The target was a bacterial adenylyl-sulfate kinase: MMKNGFVYWITGLSGAGKTTIGKLLYEKLKENKNNIVFLDGDILREVFGCDLGYSANDRKKSAMRNSRLCKALSDQGIDVVCSTISMFNECREWNKQNIKNYKEIYIKVPMDILIMRDQKGLYSRAIKGEIKNVMGIDIEFEEPKNSDIIILNDGSVDPIKIVSKIIELVKEC

The starting design was an 80-residue minibinder: SFFKLMKRHLAIILKAFKRKGEKSKNEEFKKSDDYKTFVKVVDEIEKVDDNDPEAVLKILKAEKGIDEVIKNVFVFLLDQ

Modelled complex:
Amino acid sequence: MMKNGFVYWITGLSGAGKTTIGKLLYEKLKENKNNIVFLDGDILREVFGCDLGYSANDRKKSAMRNSRLCKALSDQGIDVVCSTISMFNECREWNKQNIKNYKEIYIKVPMDILIMRDQKGLYSRAIKGEIKNVMGIDIEFEEPKNSDIIILNDGSVDPIKIVSKIIELVKEC
Amino acid sequence: SFFKLMKRHLAIILKAFKRKGEKSKNEEFKKSDDYKTFVKVVDEIEKVDDNDPEAVLKILKAEKGIDEVIKNVFVFLLDQ
Repeated sequence: MMKNGFVYWITGLSGAGKTTIGKLLYEKLKENKNNIVFLDGDILREVFGCDLGYSANDRKKSAMRNSRLCKALSDQGIDVVCSTISMFNECREWNKQNIKNYKEIYIKVPMDILIMRDQKGLYSRAIKGEIKNVMGIDIEFEEPKNSDIIILNDGSVDPIKIVSKIIELVKEC
Repeated sequence: SFFKLMKRHLAIILKAFKRKGEKSKNEEFKKSDDYKTFVKVVDEIEKVDDNDPEAVLKILKAEKGIDEVIKNVFVFLLDQ
């Protein structure tokens, strides 16, 4: 029976730097293993054919699909770096119970910094009421309290150094 | 590049889901048009070099409606 792959679940609000950190982590891990994938919100939507929106209900459905996808890949010995909002306690609890090799990494960013970054105009448009369903603005999120690794990404530390720290902490576990 | 990385990930994921589908006990699903089309496309992807993401993309683009087929297969198999 093939050994389960590792799932590195990188979670946080939009604009927290999940994709940057996740892609760098993926590239570092890929140096030692070819059977590894990187998933982010855009890739995850492409995999499912973009059939879900951004309402609270759709976000929860999407989060559970992301969890099941990570498990399905991990069960076949594929390592997964998954950068996803998916900030629901039910989803993270399911991951811990059902994914054999699971590391949860929370990229924490103060809301004022996220609003200042305003990636793709997301937060400014939400504050103006031009769009809805923005987690942290008009949808509450369930902040992880017990992640294996918590990173404060306020911009003071180079993402490459953040990734080096993540790798060290994963090995200590 | 990021675009090549995305294409490479799709091939790995598609192959993994073909393997998952082969283990399914749902014979009606395995006879469905969506699953048959999915398997046909993944069989062609298996013939190309894993390090050639452009070849994978060409195979996917040649099959009309493949986005919907993949979605239906993935949703079904993940709900198992």

The site centred on a hydrophobic patch of the target (Val37, Phe38, Ile43, Val47, Phe48, Leu69, Leu73, Ile78), bordered by Tyr26, Glu46, Arg65, Arg68 and Gln76. The binder met it with an N-terminal loop and helices 1 and 5. Structures and outcomes all came from prediction, and binding was never measured. Each mutant was compared with its parent, the best design up to that point. Substituted residues are always the binder's.

The first mutant combined Ile70 to Lys with Leu78 to Pro in helix 5. Ile70 had no regular partner, while Leu78 lay against the target's Phe48, Arg68 and Leu69. The predicted loss was large, and the binder could not be placed reliably. Proline probably disturbed the helix as well as removing leucine's packing.

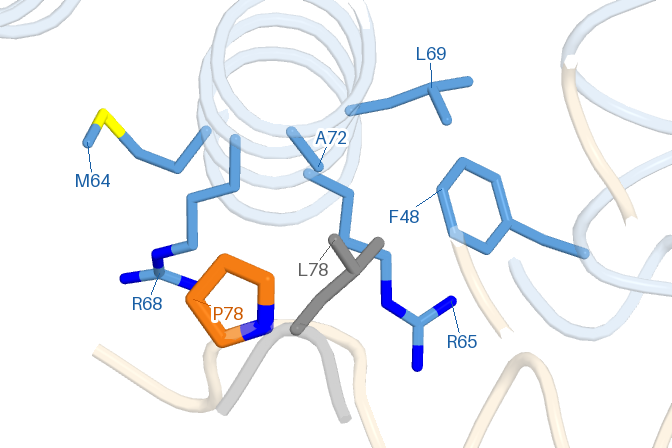
Leu78 to Pro, overlaid on the parent's pose near target Phe48, Arg68 and Leu69, with the old side chain gray, the new one orange and target residues blue. Here and below, any dashes link polar atoms that lie close in one sampled model; the text goes by what most predictions agree on, which may be fewer bonds.

Phe2 to Tyr, His9 to Leu, Ile12 to Phe and Leu78 to Ser came next. Phe2 had grazed target Ile43. His9 had touched target Tyr26 and Val37 and hydrogen-bonded to the Phe38 backbone, and Ile12 had rested on target Val37 and Ile78. The modelled interface deteriorated sharply. The binder shifted, Ser78 retained only target Leu69, and the hydrogen bonds to target Phe38 and Gln76 disappeared. New packing by Tyr2 on target Ile43 and Glu46 evidently did not compensate.

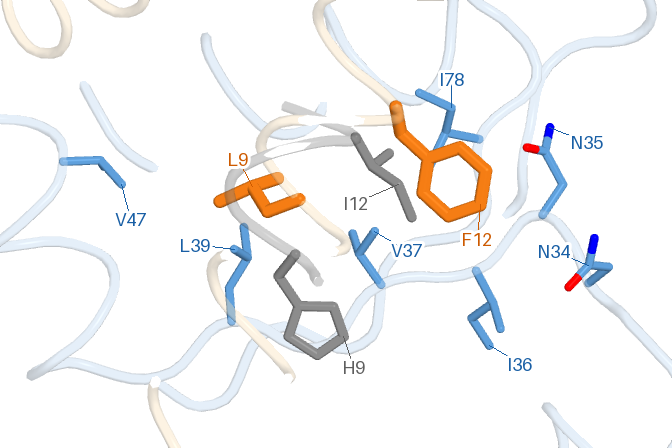
His9 to Leu and Ile12 to Phe near target Asn35, Val37, Leu39 and Ile78.

Leu5 to Ile changed a loop residue without steady contacts, and Leu78 to Ala shortened the side chain facing target Phe48 and Leu69. This mutant ranked far lower, with no dependable pose. Alanine suits helices, so lost hydrophobic contact was a likelier cause than lost structure.

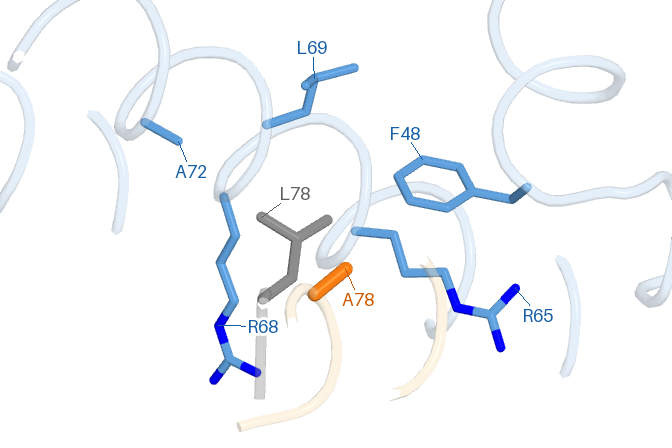
Leu78 to Ala beside target Phe48, Arg68 and Leu69.

Leu5 to Trp was paired with Lys20 to Tyr, where the helix 1 lysine had leaned on target Ala72. The modelled interface improved, and this mutant became the parent. Trp5 reached target Phe38, Leu39 and Ile43, Tyr20 kept the Ala72 contact, and binder Asp79 gained a salt bridge to target Arg65. The indole may have helped by covering more nonpolar surface, though neither substitution was tested alone.

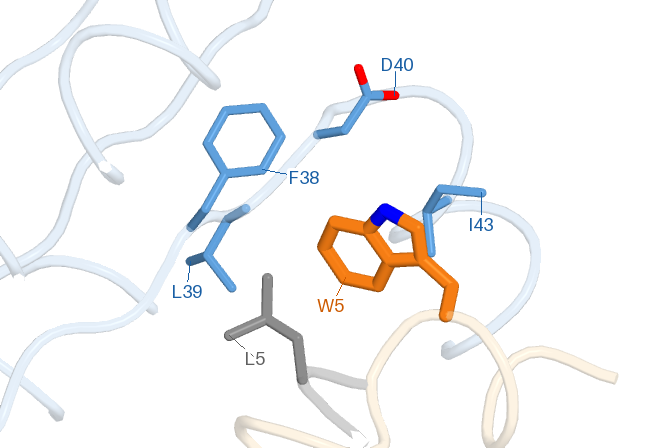
Leu5 to Trp near target Phe38, Leu39 and Ile43, with the old binder overlaid on the new pose.

Helix 1 then received Ile12 to Leu, Ala16 to Gln, Phe17 to Tyr and Tyr20 to Arg. The old residues had met, respectively, target Val37 and Ile78, Gln76 (through a backbone hydrogen bond), Leu69 and Ala72. The result was a large predicted loss and an uncertain placement. Three polar replacements on a largely nonpolar face may have been too many.

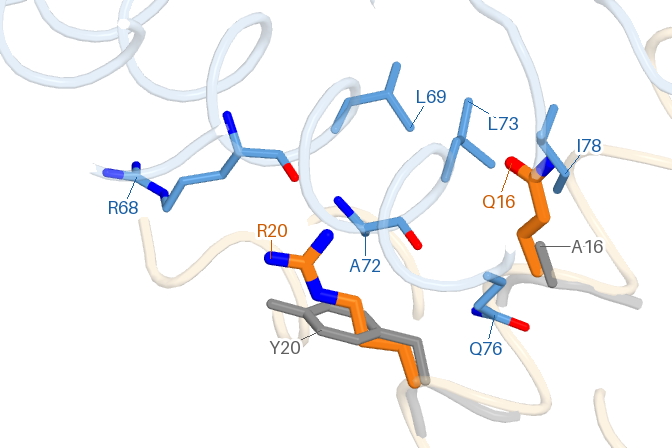
Tyr20 to Arg and Ala16 to Gln, overlaid on the parent's pose near target Ala72, Leu73 and Gln76.

Another mutant carried Phe2 to Met, Arg19 to Val and Asp79 to Tyr. Phe2 had contacted target Val47, Arg19 had lain against target Gln76, and Asp79 had paired with target Arg65 and Arg68. It ranked lower. Met2 only brushed target Glu46, and Val19 still met Gln76. Tyr79 lay along both arginines, but a neutral ring could not replace the salt bridges, which plausibly explained the loss.

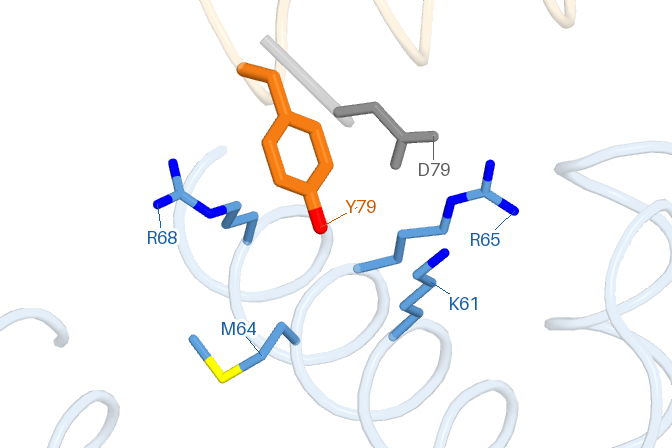
Asp79 to Tyr beside target Arg65 and Arg68.

Phe2 to Ile, Ala16 to Tyr, Phe74 to Trp and Leu78 to Phe followed. Besides the Val47 and Gln76 contacts of the first two, these affected Phe74's packing on target Val47 and Phe48 and Leu78's seat among target Phe48, Arg65, Arg68 and Leu69. The set was expected to hurt badly, and no trustworthy pose emerged. Three enlarged side chains may have crowded the interface.

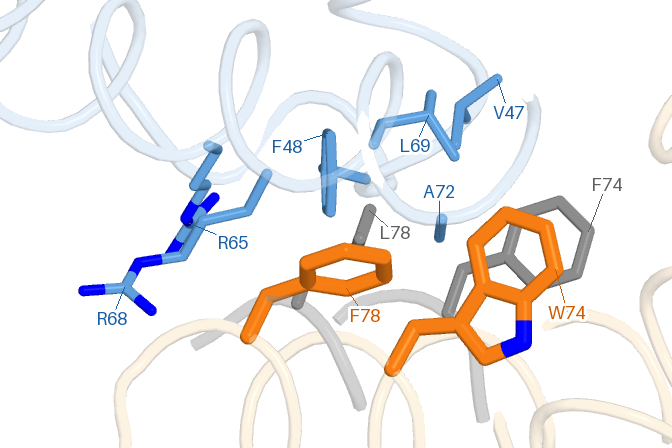
Leu78 to Phe and Phe74 to Trp near target Val47, Phe48 and Leu69.

Trp5 to Lys, Ala16 to Ser and Leu78 to Trp altered residues facing target Ile43, Gln76 and Leu69, respectively. The mutant ranked far below the parent and had no settled pose. Tryptophan may not have fitted leucine's space, and lysine brought charge to a nonpolar contact.

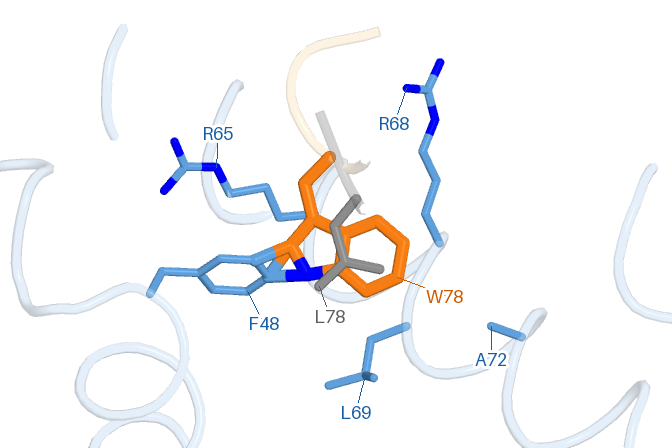
Leu78 to Trp among target Phe48, Arg65, Arg68 and Leu69.

Trp5 to Ile and Arg19 to Asp, at the contacts with target Ile43 and Gln76, were joined by Leu78 to Asn and Asp79 to Leu, opposite target Leu69 and the two arginines. A large predicted loss followed, with the pose left undetermined. Swapping the polarity of positions 78 and 79 probably forfeited both packing and charge pairing.

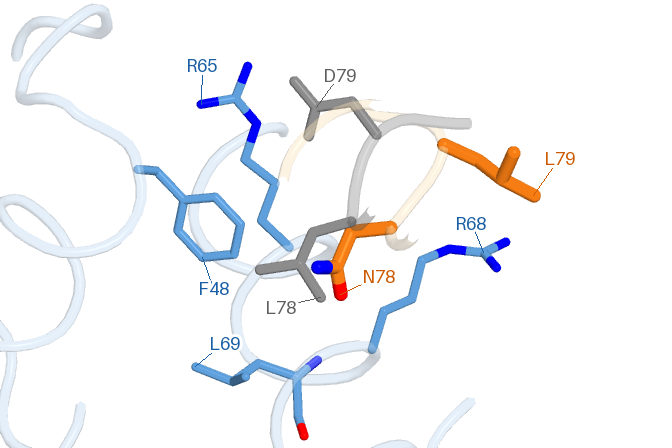
Leu78 to Asn and Asp79 to Leu near target Arg65, Arg68 and Leu69.

The next substitutions were Phe2 to Met, Arg8 to Lys, Lys71 to Glu and Val75 to Thr. Phe2 had touched target Val47 and Arg8 had skimmed target Tyr26, while Lys71 and Val75 had both rested on target Phe48. The modelled interface deteriorated greatly. Met2 kept Val47 and Lys8 formed a salt bridge to target Glu27, but Glu71 and Thr75 made only glancing contacts. Reduced cover of Phe48 was a likely cause, perhaps with repulsion between Glu71 and target Glu46.

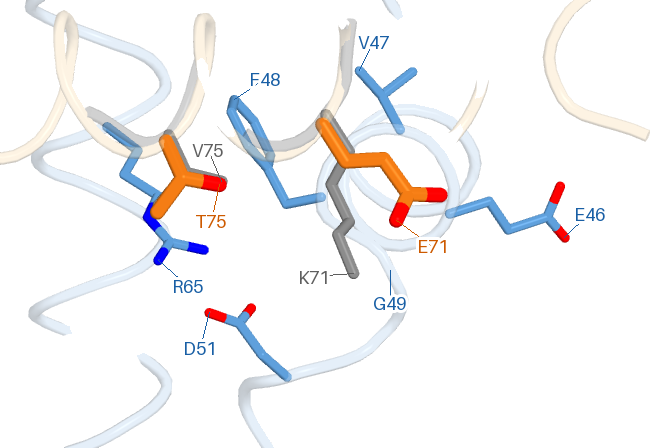
Lys71 to Glu and Val75 to Thr near target Glu46, Phe48 and Asp51.

Ile12 to Gln, Ala16 to Glu, Lys71 to Ala and Phe74 to Tyr spanned both helices. The first two had faced target Val37 and Gln76, and the others target Phe48. This mutant ranked much lower and could not be positioned with confidence. Polar groups at 12 and 16 would probably have been costly to bury.

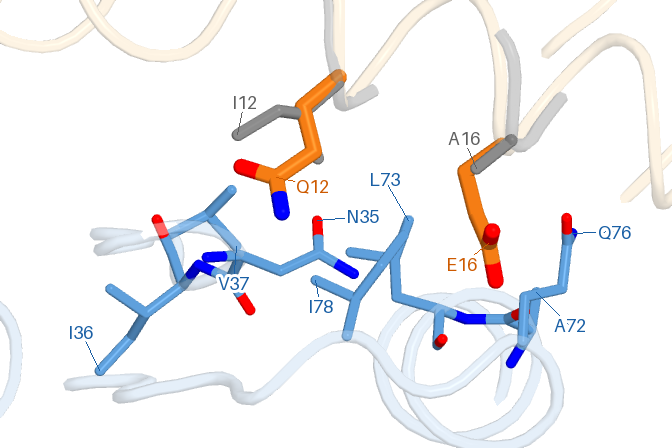
Ile12 to Gln and Ala16 to Glu, overlaid on the parent's pose near target Val37, Gln76 and Ile78.

Trp5 to Leu, His9 to Asn and Tyr20 to Glu replaced residues touching target Phe38, Leu39 and Ile43; Tyr26, Val37 and Phe38; and Ala72, respectively. The ranking was essentially unchanged, and the parent was kept. Leu5 retained only Ile43, and Asn9 only Val37. However, Glu20 hydrogen-bonded to target Gln76 and binder Arg8 to the backbone of target Asn34 and Ile36, possibly offsetting the lost contacts.

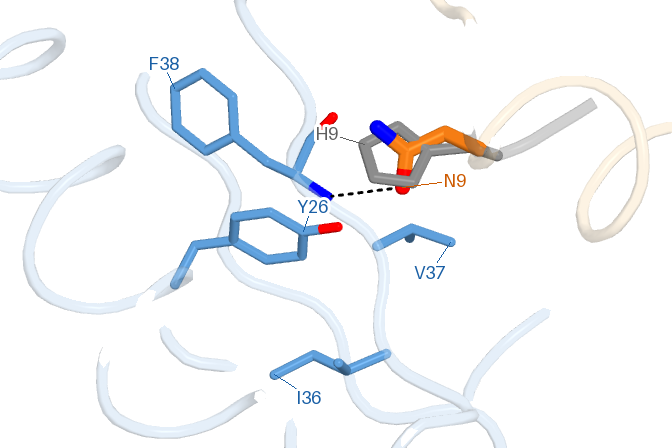
His9 to Asn beside target Tyr26, Val37 and Phe38.

His9 to Phe, Ile12 to Trp, Ala16 to Gly and Leu78 to Val changed contacts with the target's Val37 strand, Gln76 and Leu69. The predicted loss was severe, leaving no reliable pose. Phenylalanine could not make histidine's hydrogen bond, tryptophan may have crowded the strand, and glycine tends to loosen helices.

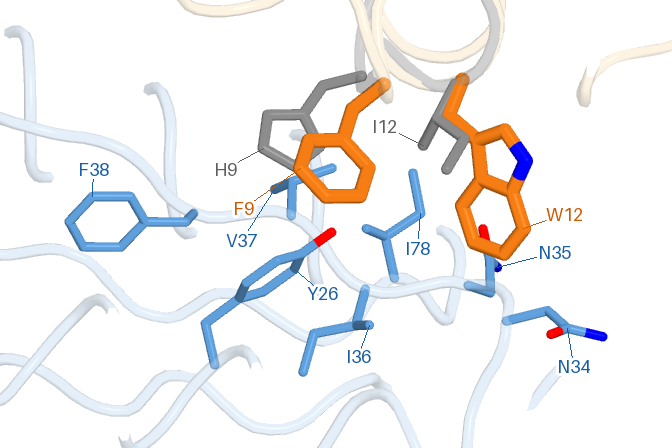
His9 to Phe and Ile12 to Trp, overlaid on the parent's pose near target Tyr26, Val37 and Phe38.

Met6 to Asp, His9 to Asn and Phe74 to Met were then combined. Met6 had grazed target Val47, His9 had bonded to the target Phe38 backbone, and Phe74 had covered target Val47 and Phe48. A predicted gain made this the new parent. Asp6 had no steady partner, Asn9 hydrogen-bonded to target Tyr26 and touched Val37, and Met74 stayed on Phe48. In the binder's loop, Phe2 reached target Phe48, Lys4 paired with Glu46 and Trp5 met Leu44. That resettling may have helped, but no single substitution could be credited.

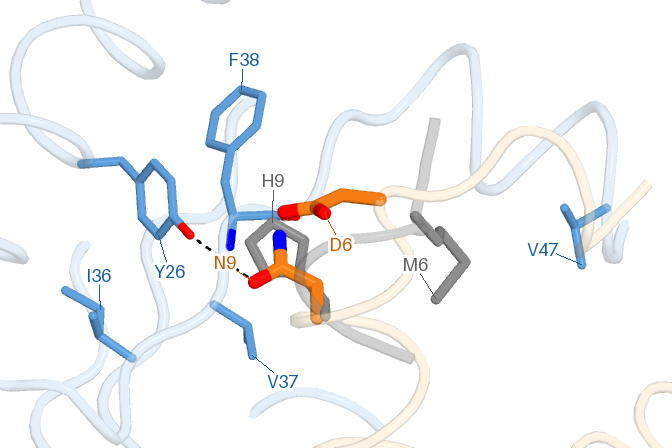
His9 to Asn and Met6 to Asp near target Tyr26, Val37 and Val47.

Lys4 to Val, Ala16 to Ile and Leu78 to Val acted on the salt bridge to target Glu46, the backbone bond to Gln76 and the packing on Arg65, Arg68 and Leu69. The modelled interface deteriorated. Ile16 found target Leu73, Gln76 and Ile78, but Val4 lost its partner and the shorter Val78 no longer reached Leu69. Those losses probably outweighed the new packing.

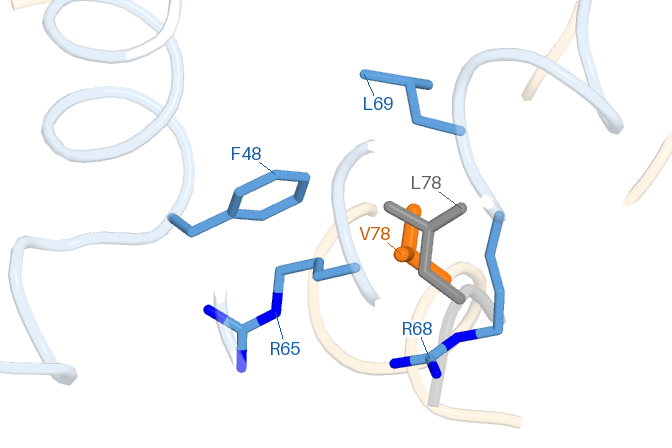
Leu78 to Val near target Arg65, Arg68 and Leu69.

Arg19 to Trp was tried with Val75 to Ala. Arg19 had hydrogen-bonded to target Gln76, and Val75 had sat against target Phe48 and Arg65. The pair was expected to hurt. Trp19 touched Gln76 without the hydrogen bond, and Ala75 scarcely reached Phe48, so either could have been responsible.

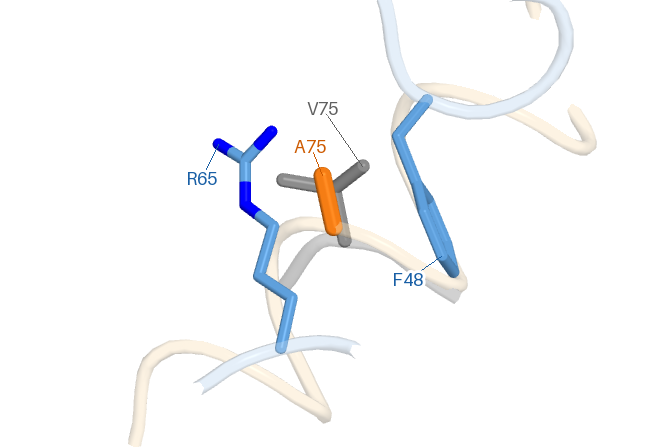
Val75 to Ala beside target Phe48 and Arg65.

Phe2 to Glu, Asn9 to Leu, Tyr20 to His and Asp79 to Ala replaced residues engaging target Val47 and Phe48, Tyr26, Ala72 and the arginine pair, in that order. The mutant ranked far lower, and its placement was unresolved. Removing a hydrogen bond and the salt bridges while charging a nonpolar contact offered a plausible explanation.

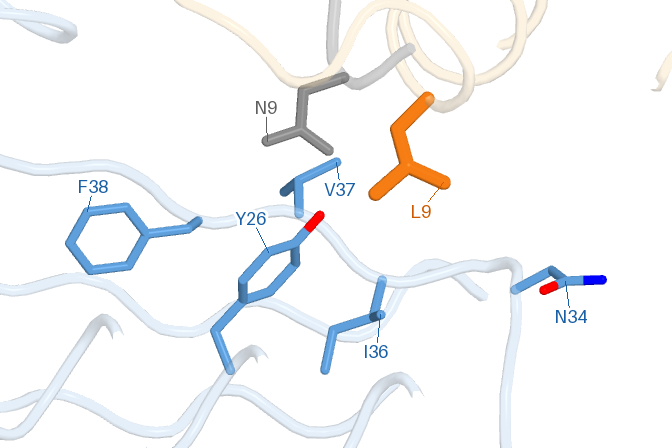
Asn9 to Leu near target Tyr26, Val37 and Phe38.

Trp5 to Ile, Arg8 to Leu, Ile13 to Val and Tyr20 to Leu formed another set. Trp5 had covered target Ile43, Leu44 and Val47, and Arg8 had hydrogen-bonded to target Tyr26, Asn34 and Ile36. Ile13 had touched target Leu73, and Tyr20 target Ala72. The mutant ranked higher and replaced the parent. Ile5 kept Val47, while the other three made only faint contacts. Binder Met74 gained target Val47 and Leu78 regained Phe48, so helix 5 may have seated better, but the contacts did not clearly explain the gain.

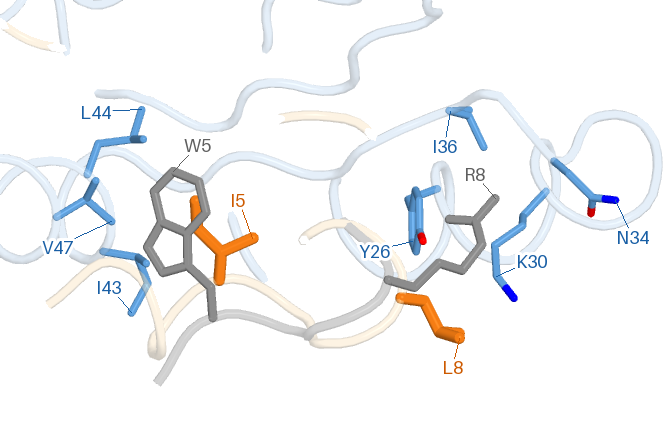
Trp5 to Ile and Arg8 to Leu near target Tyr26, Lys30, Ile43 and Val47.

That mutant was the best overall, ranking far above the start with a confidently predicted interface. It carried Ile5, Asp6, Leu8, Asn9, Val13, Leu20 and Met74: SFFKIDKLNLAIVLKAFKRLGEKSKNEEFKKSDDYKTFVKVVDEIEKVDDNDPEAVLKILKAEKGIDEVIKNVMVFLLDQ

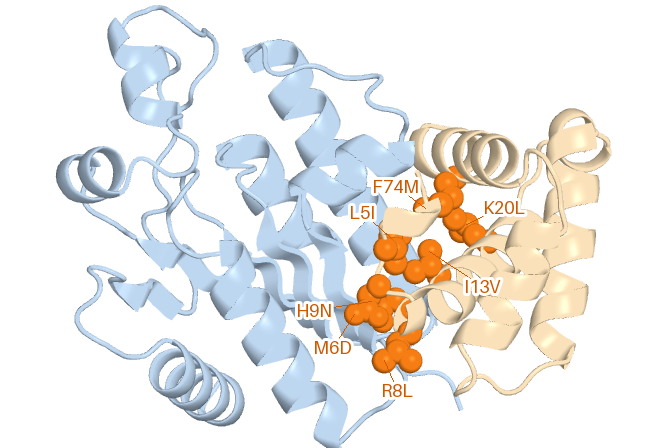
The final complex, with the target pale blue, the binder pale orange and side chains differing from the start as orange spheres.

Because substitutions always came in groups, the preferences at individual positions remained inferences. On helix 5, the predictions favored leucine at 78 against target Phe48 and Leu69, with aspartate at 79 pairing with target Arg65 and Arg68. Every mutant that changed either ranked lower. Binder Lys71, Met74 and Val75 completed the cover of Phe48.

On helix 1, they favored a hydrogen-bonding residue such as asparagine at 9 beside target Tyr26 and Phe38, isoleucine at 12 on Val37 and Ile78, and phenylalanine at 17 on Leu69, with Ala16 and Arg19 at Gln76. In the loop, Lys4 paired with target Glu46 and a hydrophobic residue at 5 met Val47, while positions 5, 8 and 20 accepted varied side chains. The changes to avoid, by these predictions, were resizing Leu78 or making it polar, neutralizing Asp79, putting nonpolar residues at 9, and replacing Ile12 or Ala16.